Student: What is the starting design, and how does it sit on Gem-associated protein 2?
Target: MATVTAVLEYLNNWFEERSFVPQLGRWLYALLACLEKPLLPEAHSLIRQLARRCASVRATLETKDDERLSALNLLICLVARYFEQNDLADND
Starting minibinder: MNKFEKFLNIFLEVSGDKEKAKEIRELVKKNGYKSEKITRKKVLELLEKMLKFIKNGKSPDDIEDFMKKYSPILTSRLLFSAKVIN

The two are predicted to dock like this:
Amino acid sequence: MATVTAVLEYLNNWFEERSFVPQLGRWLYALLACLEKPLLPEAHSLIRQLARRCASVRATLETKDDERLSALNLLICLVARYFEQNDLADND
Amino acid sequence: MNKFEKFLNIFLEVSGDKEKAKEIRELVKKNGYKSEKITRKKVLELLEKMLKFIKNGKSPDDIEDFMKKYSPILTSRLLFSAKVIN
Repeated sequence: MATVTAVLEYLNNWFEERSFVPQLGRWLYALLACLEKPLLPEAHSLIRQLARRCASVRATLETKDDERLSALNLLICLVARYFEQNDLADND
Repeated sequence: MNKFEKFLNIFLEVSGDKEKAKEIRELVKKNGYKSEKITRKKVLELLEKMLKFIKNGKSPDDIEDFMKKYSPILTSRLLFSAKVIN
């Protein structure tokens, strides 16, 4: 768990300064899949930060045809619904 | 329903590809516990390698190259979930 949390923290910071590239999405998904419930406070904070960043990037996309949209939606959905951060869920 | 199957169900809900969802769900059921165990272990090994890069002060560009290099392995190890991201 310490390794998963450390890498997630690094990639969150990396993502804050860089664009969403396809390989990043695959690594973030893998990190979420490796987290175990119940989450420690640090991991809880990190996944919320990730979802907020994904939503921020999604809001900047000019078209609904952007190839990044499905990956960003998936990551937000996993944090909001699987990890029960319901305030971050889309109201669809 | 195990943790991996729950992730997969959420993932398939977003994807909207019902035929791929059915195929992937069957494959996970057949190999779920074994595949999940092996895939998780191999992913954790890759995460340890990345953490070593981070601790050795590799640049953000070096980390991006690492992500690109090992992304196909992640796809193979998390095949059902990673394919929809692509």

Tutor: Binder helix 1 lies against target Leu74, Leu78 and Tyr82, helices 3 and 4 flank target Trp27, and the tail reaches target Tyr29. All structures and outcomes here are computed, not measured.

Student: What do the binder mutations F7I, L47F and P60K do?

Tutor: They are predicted to be harmless, but no better, so the start remains the parent. Phe47 reaches more of the target, adding Val4, Ala30 and Cys34, while the smaller Ile7 loses target Leu32, Tyr82 and Phe83. Gains and losses may cancel.

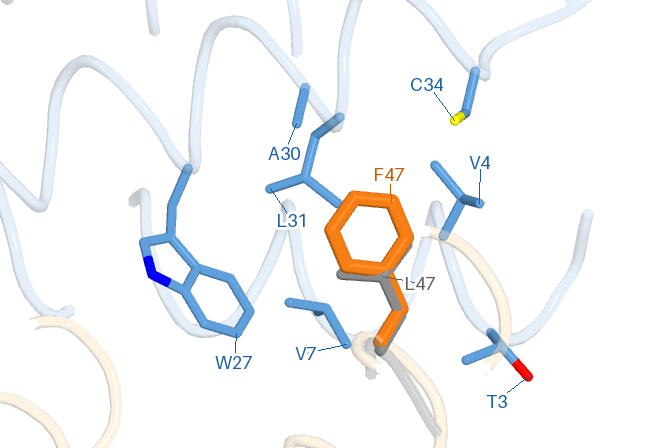
L47F beside target Val4, Trp27 and Cys34, with the old side chain gray, the new orange and the target blue. The close-ups each come from a single predicted structure, whose polar contacts are dashed; the text counts only contacts that most of the models share.

Student: And R40K, E48D and I85L?

Tutor: The prediction is level, leaving the parent unchanged. Lys40 preserves the salt bridge to target Glu36, and Asp48 the hydrogen bond to target Thr3. Leu85 trades target Tyr29 and its neighbors for Leu74.

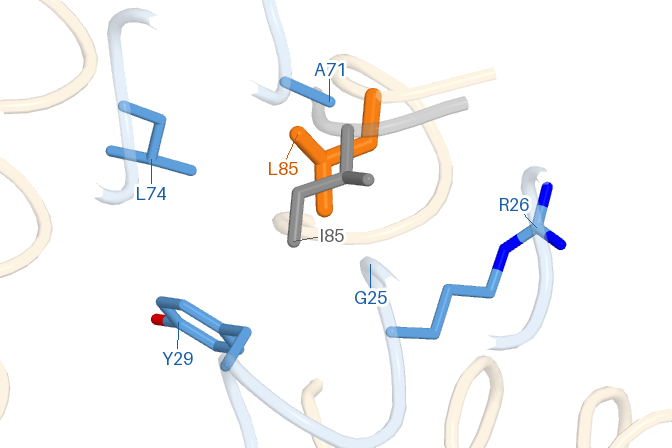
I85L near target Tyr29, Ala71 and Leu74.

Student: What about F7L, I54L and I85V?

Tutor: This variant also ties in the prediction and is set aside. Leu7 still meets target Leu78 and Tyr82, and Leu54 stays on target Tyr10. Val85 only grazes the target, apparently at little cost here.

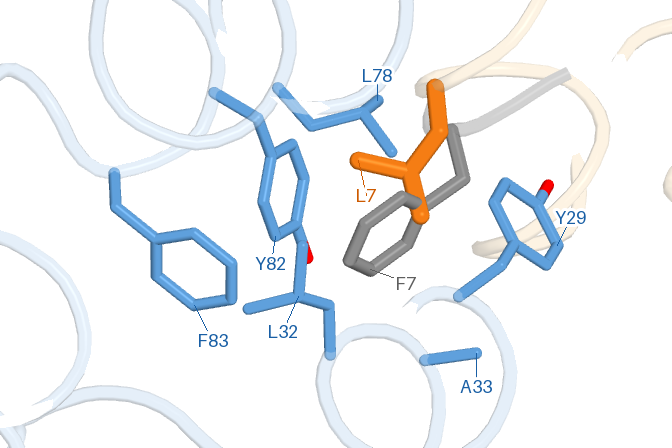
F7L among target Leu32, Leu78 and Tyr82.

Student: F11W, E64R and Y70H?

Tutor: No real change is expected, so the parent stays. Arg64 replaces a salt bridge to target Arg18 with like charges, yet still rests on target Trp14. That bridge may be dispensable.

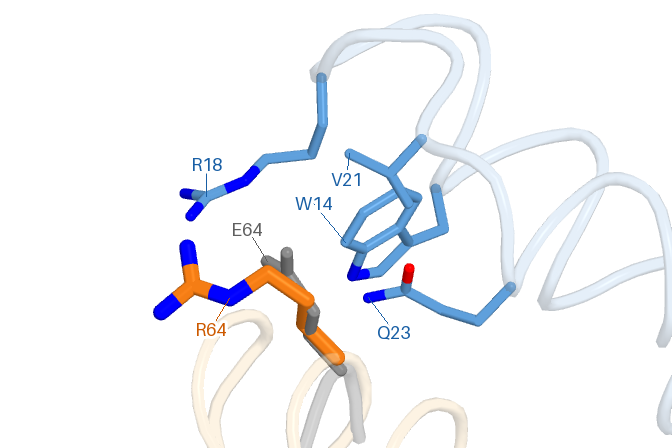
E64R beside target Trp14 and Arg18.

Student: How do K6L, L47Q and E48S fare?

Tutor: They come out behind in the prediction and are dropped. Polar Gln47 loses target Trp27, and Ser48 loses the hydrogen bond to target Thr3. A polar group probably suits the greasy patch around Trp27 poorly.

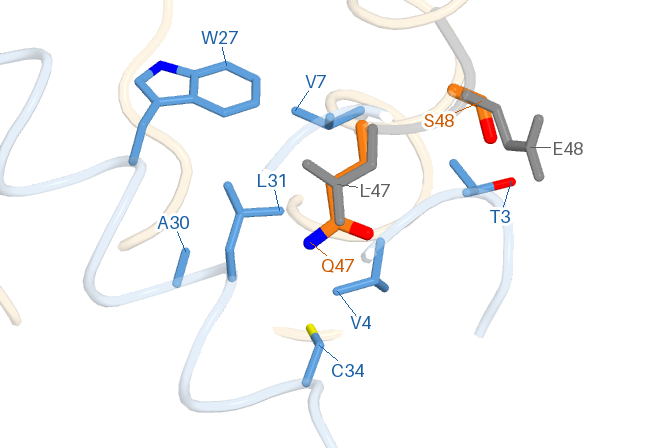
L47Q and E48S near target Thr3 and Trp27.

Student: What about F80I, S81G and V84F?

Tutor: This variant is expected to be a stronger binder and becomes the parent. None of the new residues makes firm contact, but binder Leu74 and Thr75 now meet target Arg26, and binder Leu79 replaces binder Leu78 on target Ala30. The tail may have settled differently, though no single mutation can be credited.

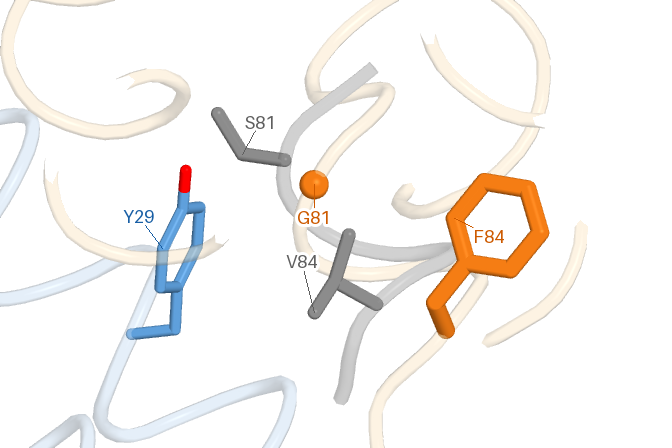
S81G and V84F with target Tyr29.

Student: K6R, F11V and I63W?

Tutor: These are predicted to be very harmful and are discarded. All gain contacts, including a salt bridge from Arg6 to target Glu84. However, Arg6 leaves target Tyr82 and nears the like-charged target Lys37, while binder Lys3 loses its hydrogen bonds to the backbone of target Ala33 and Leu35. Those losses may outweigh the gains.

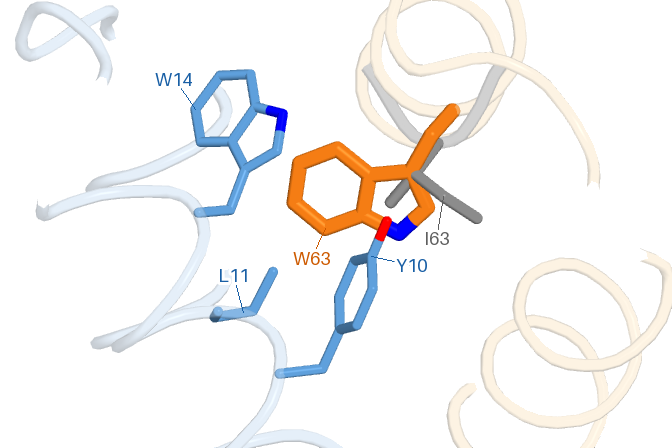
I63W against target Tyr10, Leu11 and Trp14.

Student: And M67I, K68Q and A82G?

Tutor: They fall far behind in the prediction, with no reliable placement on the target. In the parent, which we keep, Met67 nestles among target Leu11, Trp14, Leu24 and Trp27. Branched isoleucine may fit there poorly, but the other mutations could also be responsible.

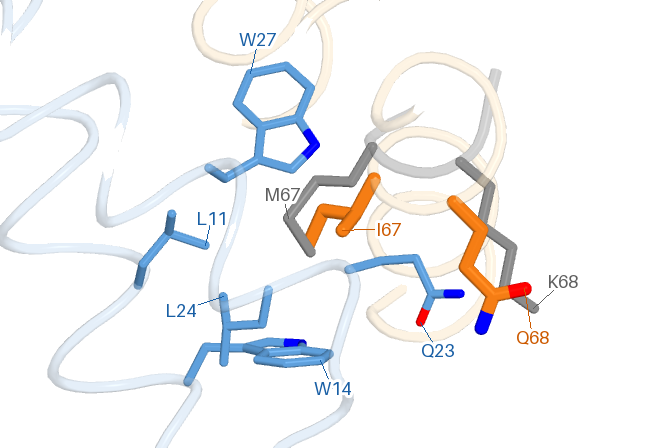
M67I and K68Q near target Trp14, Gln23 and Trp27.

Student: What happens with F7R, F11I and L79M?

Tutor: A weaker binder is expected, so the parent stands. The binder shifts, and neither Arg7 nor Met79 holds the target. A charge probably suits the hydrophobic site of binder Phe7 badly.

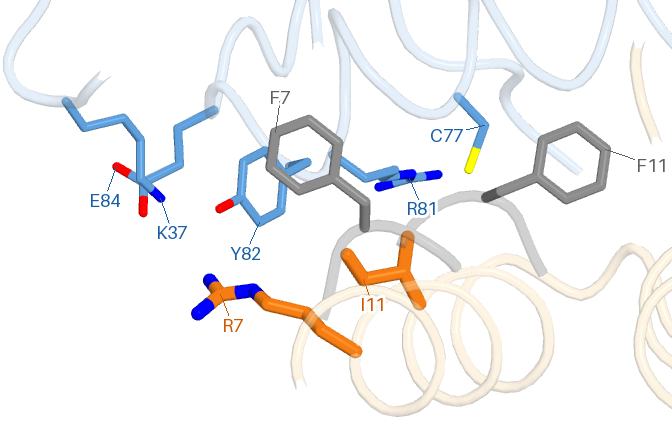
F7R and F11I near target Arg81 and Tyr82, with the old binder overlaid on the new pose.

Student: V14A, P60A and G81K?

Tutor: The variant comes out far behind in the prediction and is dropped. Shorter Ala14 loses target Asn73 and Cys77, Ala60 lacks the backbone hydrogen bond to target Trp14, and Lys81 finds no partner. The binder also moves, obscuring the cause.

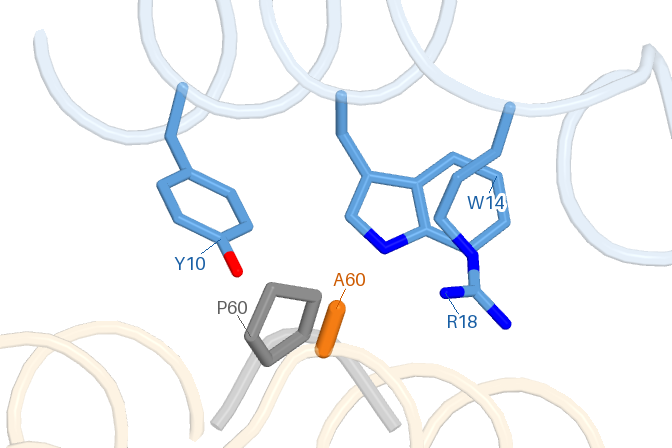
P60A near target Trp14 and Arg18.

Student: What of F11A, L47F and E48D?

Tutor: Together they are predicted to be helpful, giving a new parent. Phe47 spreads over target Val4, Trp27, Ala30, Leu31 and Cys34, a good surface for a broad nonpolar ring. Asp48 hydrogen-bonds to target Thr3, and Ala11 still touches target Leu74. L47F and E48D each appeared in ties earlier, so the accompanying mutations seem to matter.

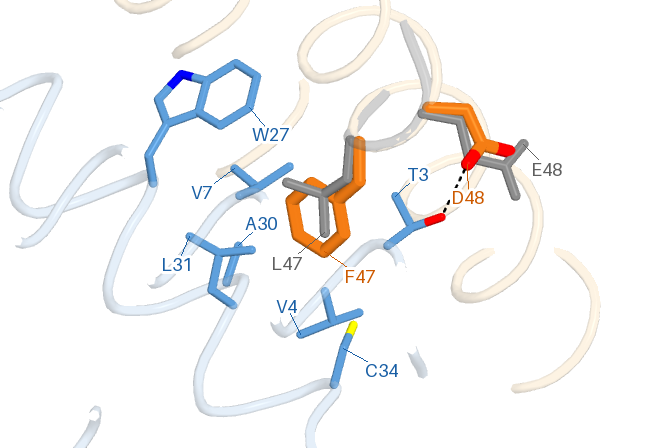
L47F and E48D with target Thr3, Trp27 and Cys34.

Student: F7V, K68Q and I85S?

Tutor: Expect a much weaker binder; the parent stays. The pose changes, Val7 retains only target Tyr82, and Ser85 leaves the patch around target Arg26 and Tyr29. Lost hydrophobic bulk may be responsible, though Gln68 also featured in an earlier large setback.

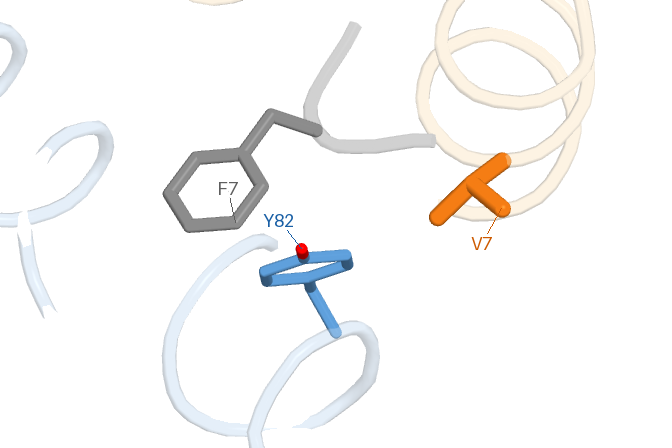
F7V beside target Tyr82, with the old binder overlaid on the new pose.

Student: How about F47Y, F66W and L79I?

Tutor: The prediction puts them far behind, and they are discarded. All three positions lose steady contact, including the packing of 47 and 66 on target Trp27. An added hydroxyl or larger ring may not fit there.

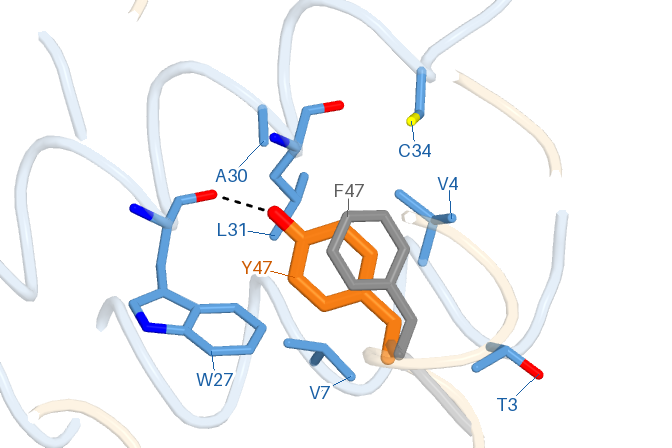
F47Y near target Trp27, Leu31 and Cys34.

Student: And F4M, L46F and I54L?

Tutor: They are predicted to be very harmful, so they are not kept. Each retains its target partner, and I54L was tolerated earlier. Binder Ile63 loses target Tyr10 and binder Met67 loses target Leu11, but the contacts hardly explain so large a drop.

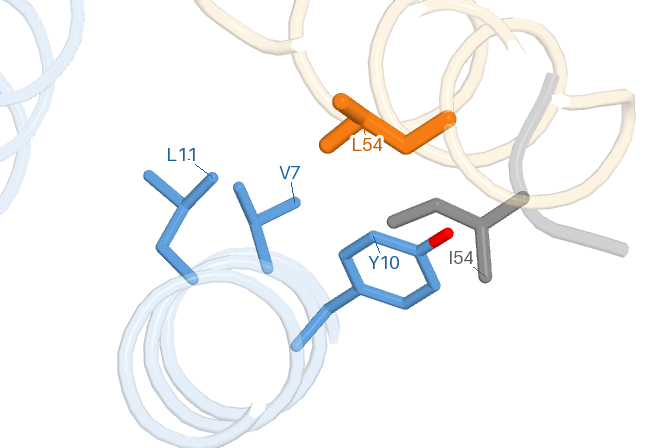
I54L beside target Tyr10 and Leu11.

Student: F7K, E64L and I85K?

Tutor: This is expected to be a far weaker binder than the parent, which stays. In a shifted pose, Lys7 keeps only target Tyr82, Lys85 loses hold, and Leu64 cannot pair with target Arg18. Arg64 was tolerated, so charges at the two hydrophobic positions seem likelier culprits.

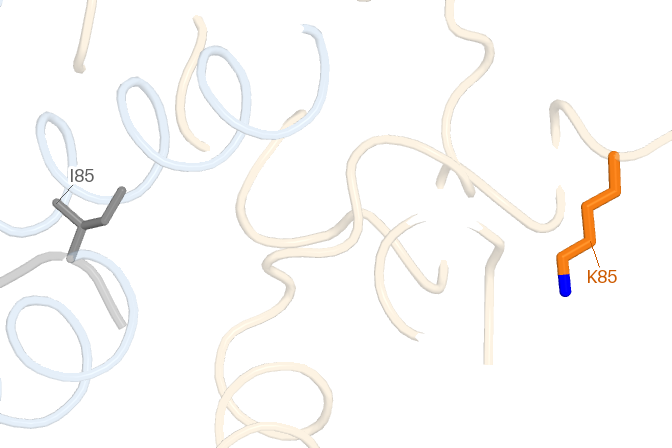
I85K, with the old binder overlaid on the new pose and no target residue close enough to draw.

Student: What do I10S, E64D and F84Q do?

Tutor: They land far behind in the prediction and are dropped. The binder shifts, Asp64 loses the bridge to target Arg18, and Ser10 leaves target Leu74, Cys77 and Leu78. Small, polar serine probably cannot cover that surface.

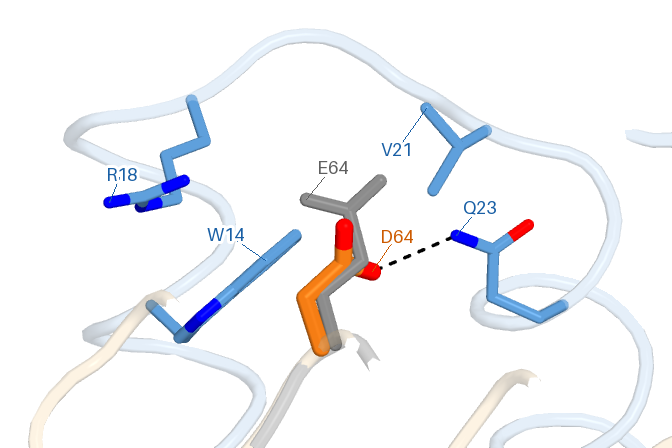
E64D near target Trp14, Arg18 and Gln23.

Student: L51Y, A82W and I85S?

Tutor: The set is predicted to be harmful, leaving the parent in place. Trp82 takes over much of the patch that Ser85 vacates, including target Gly25 and Ala71, apparently without compensating overall. Binder Lys3 also loses target Ala33 and Leu35.

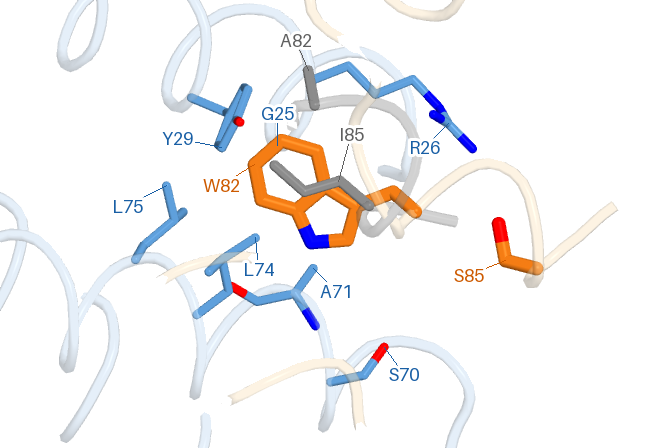
A82W and I85S near target Arg26, Tyr29 and Ala71, with the old binder overlaid on the new pose.

Student: And R40I, Y70F and A82P?

Tutor: A weaker binder is expected, and the parent is retained. Ile40 cannot form the salt bridge to target Glu36, and Pro82 loses target Arg26 and Tyr29, perhaps by distorting its helix.

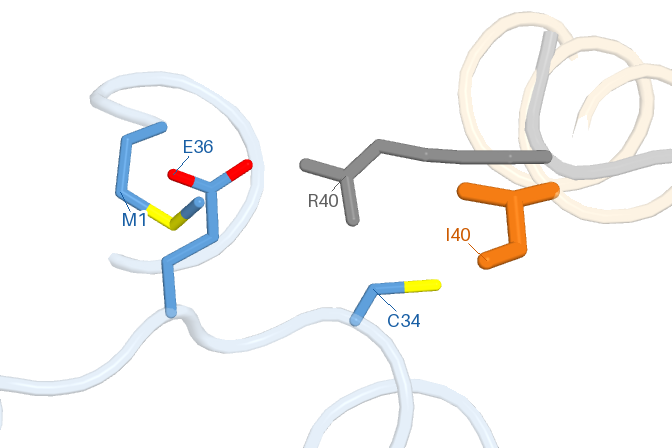
R40I near target Cys34 and Glu36.

Student: Which design is best overall?

Tutor: The one carrying F80I, S81G and V84F plus F11A, L47F and E48D. It comes out far ahead of the start in the prediction, with a confidently modelled interface.
Final design: MNKFEKFLNIALEVSGDKEKAKEIRELVKKNGYKSEKITRKKVLELFDKMLKFIKNGKSPDDIEDFMKKYSPILTSRLLIGAKFIN

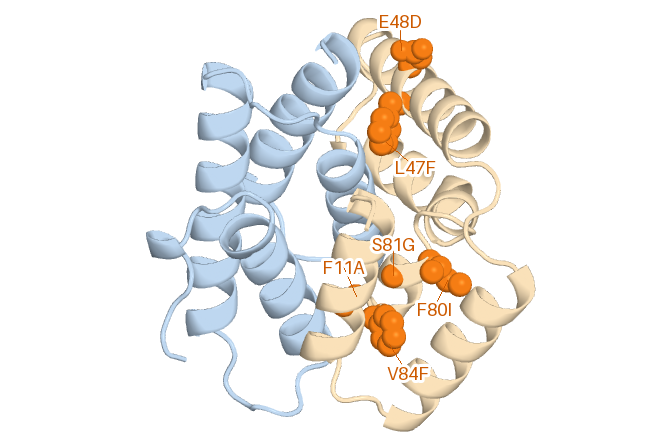
The final complex, with the target pale blue, the binder pale orange and the changed side chains as orange spheres.

Student: So what does this target want?

Tutor: The predictions favor broad hydrophobic coverage, although mutations came in groups and individual roles are inferred. On the binder, keep a large nonpolar residue at 7 and isoleucine at 10 against the target's Leu78 region. Surround target Trp27 with Phe47, Phe66 and Met67. In the tail, Leu79, Ala82 and a nonpolar residue at 85 cover target Tyr29, while position 11 can be small.

At the edges, the predictions favor binder Lys3 bonding to the target backbone, a positive charge at 40 for target Glu36, and an acid at 48 for target Thr3. Avoid charged or polar side chains at 7, 10, 47 and 85, and be wary of extra contacts that come with displacement of helix 1.